Substitutions in a nanobody against a tail terminator

The target is the tail terminator from Paracoccaceae, possibly a single domain of it: MTHYRTAYRNAVKDAIAGDAAFGDFTFLPAWSQKIDPSQLPVFGVATPSEGSSRQGGDTVHRVTTVRVAMKVVEAGDIEAELDDLSFDIEALVLPVLEPLSHIVELNSTATSTEAGGERKTGTLVMDFSVTRFTDAGNAT

The starting nanobody, numbered sequentially like the target, is: QVQLQESGGGLVQPGGSLRLSCAASGDVFGILMVGWYRQSPGKQRELVATITNRGGTYHVYSVKGRFTISRENAKNAWYLQMNSLKPEDTGVYYCHALLTDLVESWGQGTQVTVSS

All structures and binding outcomes here are computed predictions, not measurements.

Problem: Is binding tighter or looser after L99D?

Solution: Tighter, by prediction, so this design becomes the incumbent, the best so far and the base for further substitutions. Neither leucine nor aspartate at this CDR3 position touches the target steadily, and binder Y58 loses a hydrogen bond to target E105. The contacts do not explain the gain.

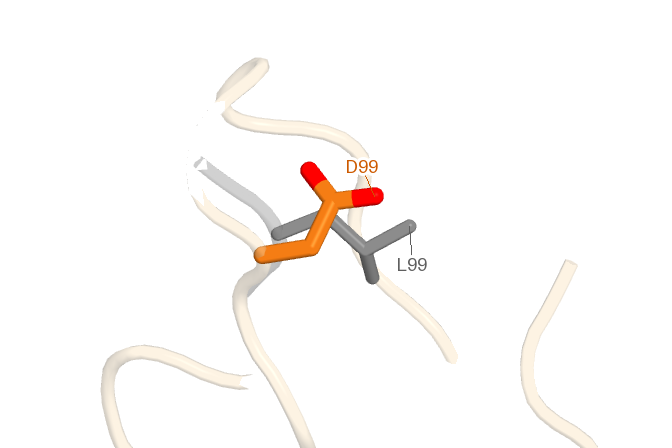
L99D, with the old side chain gray and the new one orange; target residues, blue in these close-ups, are too distant to appear. These views use one predicted model apiece and draw its polar contacts as dashes; the text counts only contacts that most of the models share.

Problem: Does T52G undermine what the incumbent does well?

Solution: Yes, predicted binding is far weaker. In CDR2, T52 rests against target A110, and with glycine no reliable complex emerges. Removing the side chain probably sacrifices that fit and may loosen the loop.

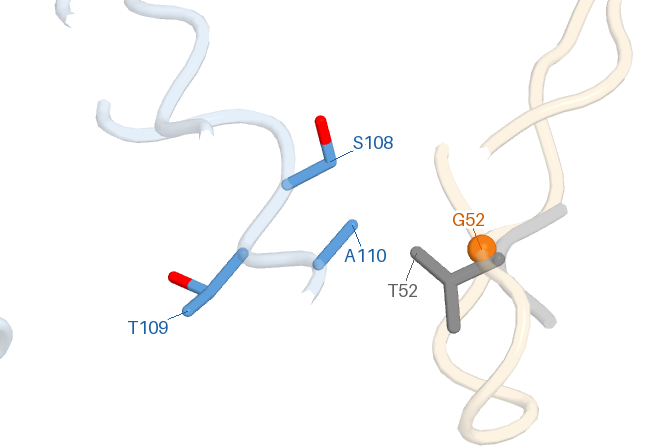
T52G beside target S108, T109 and A110.

Problem: What is the verdict on L98M?

Solution: Unfavourable, with weaker computed binding. Methionine in CDR3 keeps leucine's contacts with target R67 and V125, and binder T100 gains one with target T123. The contacts leave the decline unexplained, though leucine's shape may fit better.

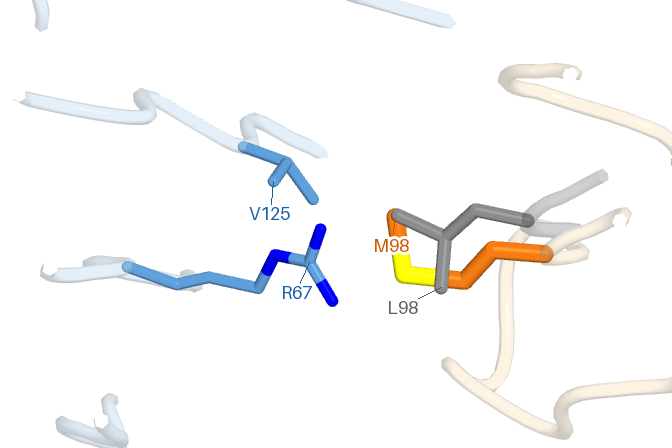
L98M beside target R67 and V125.

Problem: Would L32N likely compromise the binder's hold?

Solution: Yes, the modelled hold is far weaker. L32 in CDR1 nestles among target strand residues A110, T111, S112 and V125, whereas asparagine yields no dependable pose. A polar amide probably suits this partly nonpolar patch poorly.

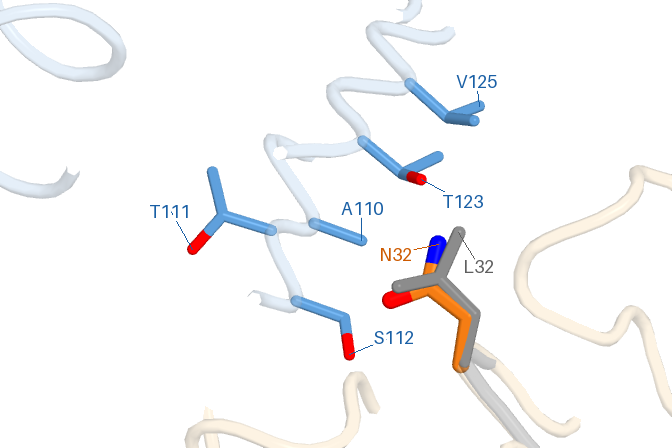
L32N, overlaid on the earlier pose, with target A110, T111, S112, T123 and V125.

Problem: Is binding tighter or looser after Y58I?

Solution: Far looser, as predicted. Y58 in CDR2 lies against target N107 and hydrogen-bonds to it; the isoleucine design cannot be placed with confidence. Isoleucine lacks both the flat ring and the hydroxyl, and either could matter.

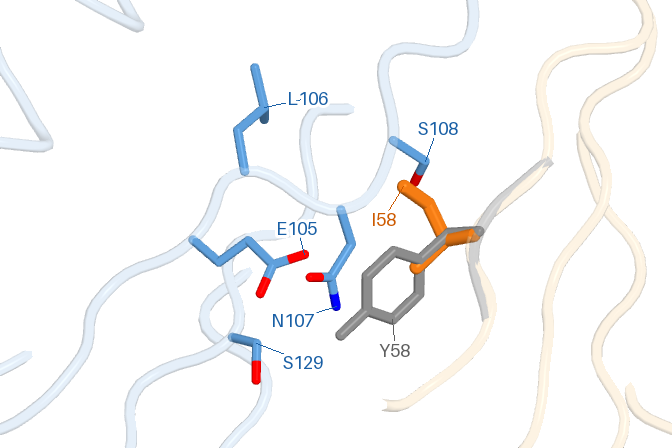
Y58I, overlaid on the earlier pose, with target E105, L106, N107, S108 and S129.

Problem: Does Y58Q undermine the incumbent's strengths?

Solution: Yes, computed binding drops sharply. Tyrosine's contact with target N107 gives way to an uncertain pose. Glutamine can form hydrogen bonds, so that ability alone seems insufficient.

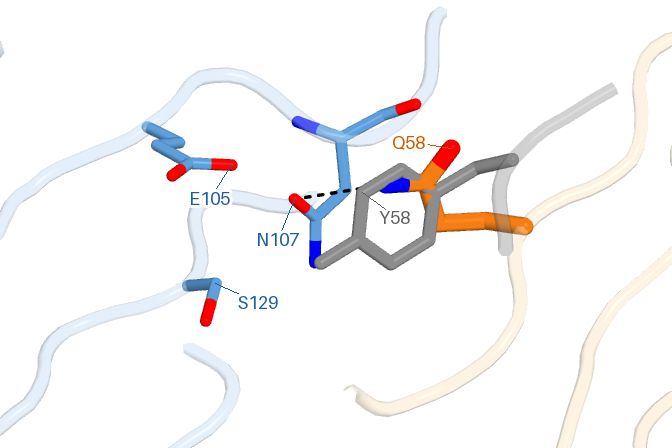
Y58Q beside target E105, N107 and S129.

Problem: What is the verdict on G30R+L102I?

Solution: Favourable: predicted binding improves, and the incumbent now carries both substitutions. In CDR1, R30 forms a salt bridge with target E114 where glycine had no steady contact. In CDR3, isoleucine keeps leucine's contacts with target W31 and A69. The charge pair is a plausible contributor, but neither substitution is tested alone.

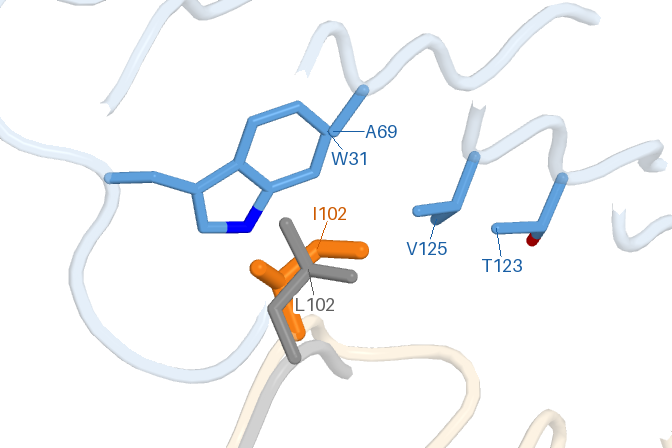
L102I, from the paired design, with target W31, A69, T123 and V125.

Problem: Would Y58R likely compromise the hold?

Solution: Yes, the expected hold is far weaker. The incumbent's Y58 still leans on target N107, now without a steady hydrogen bond, while arginine gives no trustworthy pose. With isoleucine and glutamine also faring poorly, the aromatic ring looks important.

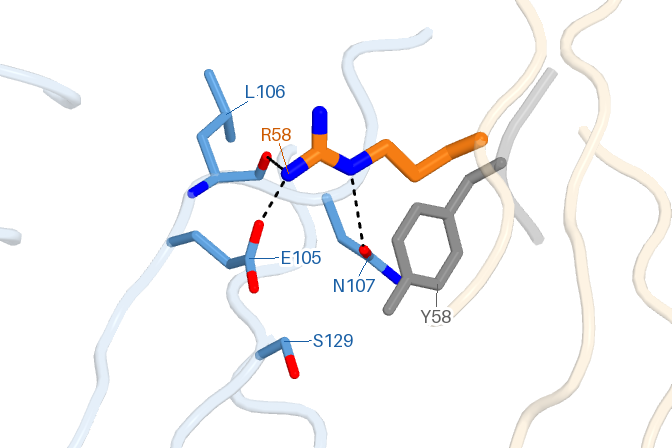
Y58R beside target E105, L106, N107 and S129.

Problem: Is binding tighter or looser after T100V+D101F?

Solution: Much looser in the prediction. In CDR3, the T100 backbone hydrogen-bonds to target K71, while D101 forms a salt bridge with K71 and touches target K34. The new design has no convincing pose. Losing an acid beside two lysines is a likely cause, though the two substitutions cannot be separated here.

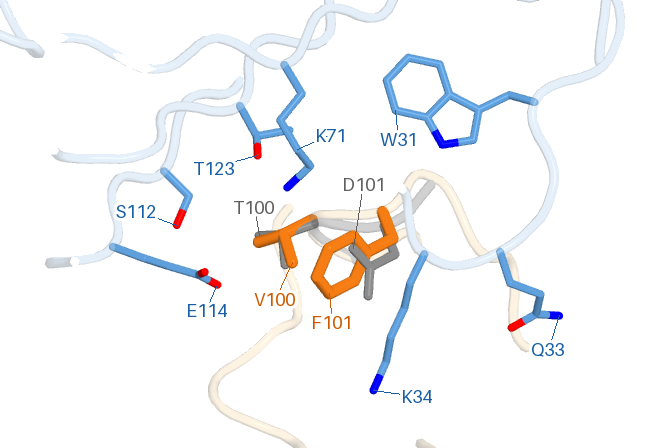
T100V+D101F, overlaid on the earlier pose, with target W31, Q33, K34, K71, S112, E114 and T123.

Problem: Does R54F undermine what the incumbent does well?

Solution: No, it keeps pace in computed binding, and the incumbent stays. R54 in CDR2 makes a salt bridge with E79 on a target helix and hydrogen-bonds to target T111, including its backbone. Phenylalanine only grazes T111, while binder D101 gains contact with target Q33. Arginine's bonds seem dispensable, perhaps because water competes for them.

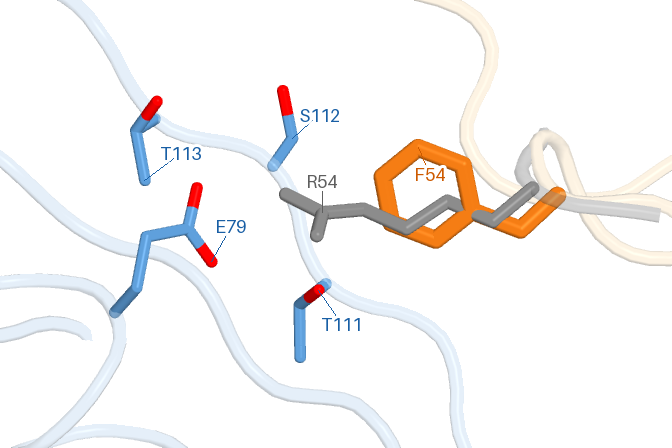
R54F beside target E79, T111, S112 and T113.

Problem: What is the verdict on M33N+Y58Q?

Solution: Unfavourable, with far weaker predicted binding. M33 in CDR1 brushes target R67, S108, V125 and D127, whereas asparagine makes no steady contact. Q58 only skims target N107, which tyrosine lies against. Y58Q alone was already very costly in an earlier design, so the effect of M33N is unclear.

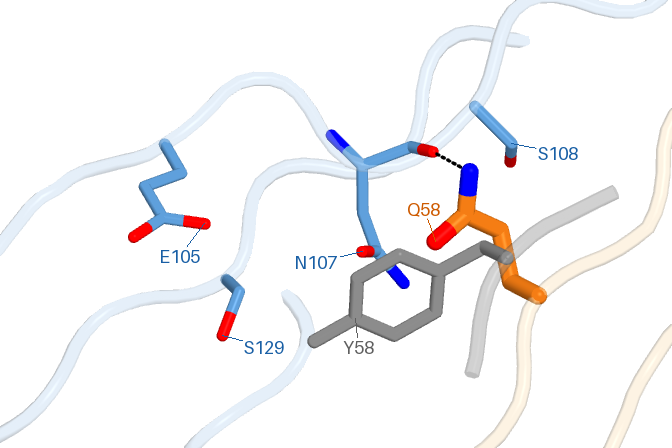
Y58Q, from the paired design, with target E105, N107, S108 and S129.

Problem: Would D101N likely compromise the hold?

Solution: Yes, the modelled hold weakens greatly. The salt bridge to target K71 and the contact with K34 disappear. A backbone hydrogen bond with target W31 appears, as does a hydrogen bond from binder Y58 to target N107, but these do not compensate. Asparagine is nearly aspartate's size, which points to the negative charge as the key feature.

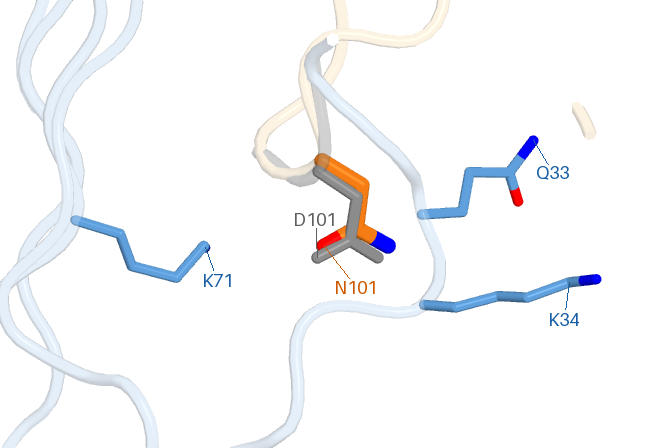
D101N beside target Q33, K34 and K71.

Problem: Is binding tighter or looser after I102W?

Solution: Looser, by computation. Tryptophan keeps isoleucine's contacts with target W31 and A69 and also reaches I35, V42, M70 and K71, while binder Y58 regains its hydrogen bond to target N107. Despite touching more, the bulky ring may crowd the site or disturb the neighbouring charge pair.

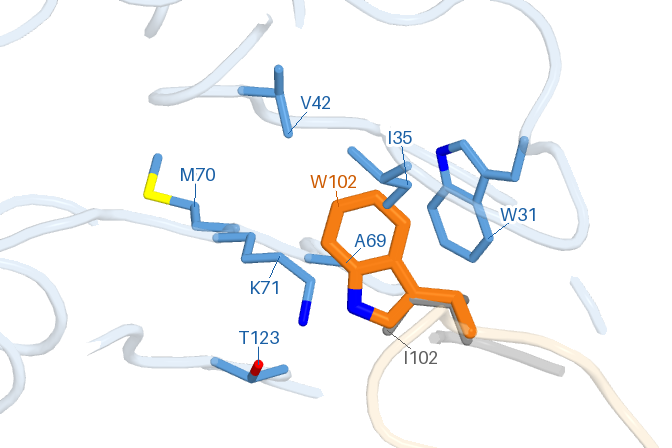
I102W among target W31, I35, V42, A69, M70, K71 and T123.

Problem: Does L98I undermine the incumbent's strengths?

Solution: Yes, predicted binding falls steeply. Isoleucine keeps the contact with target R67 but loses V125, although binder Y58 again hydrogen-bonds to target N107. Methionine retains both contacts and costs less, suggesting that reaching V125 matters and that leucine's shape does it best.

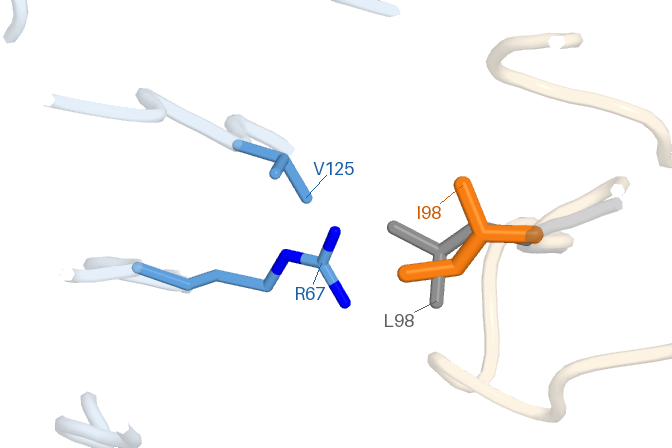
L98I beside target R67 and V125.

Problem: What is the verdict on T100I?

Solution: Favourable: computed binding improves, and this design becomes the incumbent. The backbone hydrogen bond to target K71 survives, and isoleucine adds contacts with target E114 and T123. Binder D101 also settles against target Q33. The larger nonpolar side chain probably covers surface that threonine leaves open.

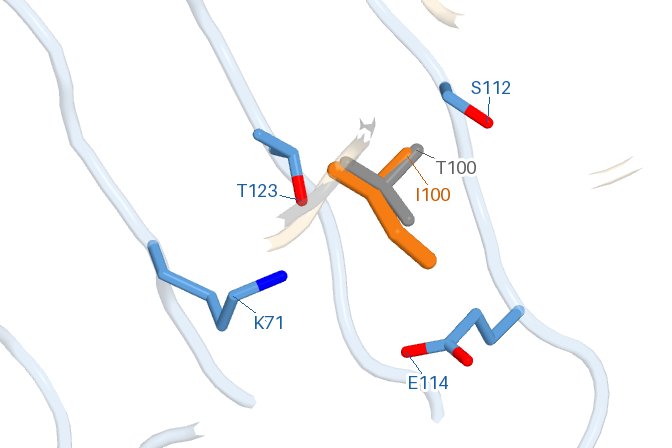
T100I beside target K71, S112, E114 and T123.

Problem: Would V103L likely compromise the hold?

Solution: Yes, the expected hold weakens. Both side chains at this CDR3 position only brush target S32 and Q33, but other contacts change. Binder I100 loses target T123, binder D101 loses its contact and backbone hydrogen bond with target Q33, and binder R30 comes near the like-charged target K34. Leucine may shift the loop out of place.

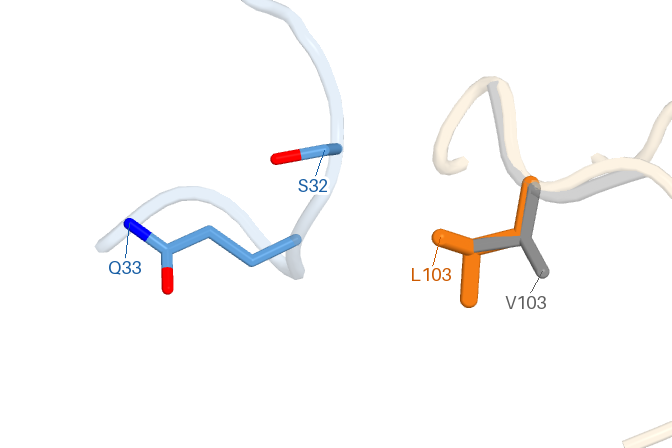
V103L beside target S32 and Q33.

The best design overall carries G30R+L99D+T100I+L102I. It has a confidently modelled interface and is predicted to bind far better than the start: QVQLQESGGGLVQPGGSLRLSCAASGDVFRILMVGWYRQSPGKQRELVATITNRGGTYHVYSVKGRFTISRENAKNAWYLQMNSLKPEDTGVYYCHALDIDIVESWGQGTQVTVSS

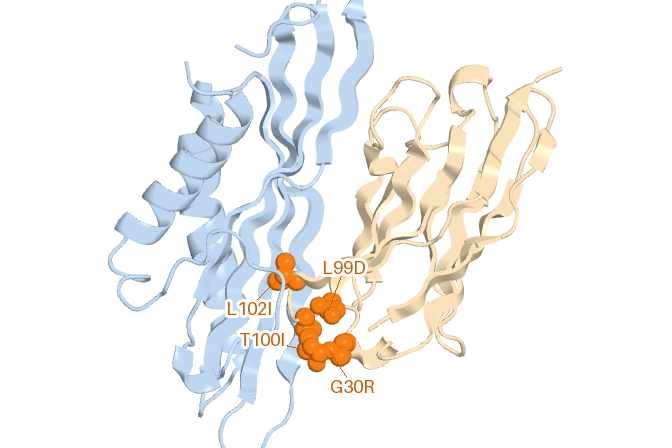
The final complex, with the target pale blue, the binder pale orange and side chains that differ from the start as orange spheres.

Against the target's strands, the predictions favour well-fitted nonpolar side chains on the binder: L32 on A110, T111, S112 and V125, L98 on R67 and V125, and I100 on E114 and T123. They also favour a medium-sized aliphatic residue at 102 against target W31 and A69, threonine at 52 against A110, and tyrosine at 58 against N107.

Among the binder's charges, D101 beside target K71 and K34 has the clearest support. R30 pairs with target E114, though its benefit is not isolated, and aspartate at 99 helps without steady contact. Binder N53 bonds to the backbone of target T111 and binder E104 pairs with target R67, but neither is varied. Position 54 tolerates phenylalanine in place of arginine.

The predictions argue against glycine at 52, a polar amide at 32, replacing Y58 with a non-aromatic residue, neutralising D101, reshaping L98, and adding bulk at 102 or 103. On this target, fit appears to matter more than the number of residues touched.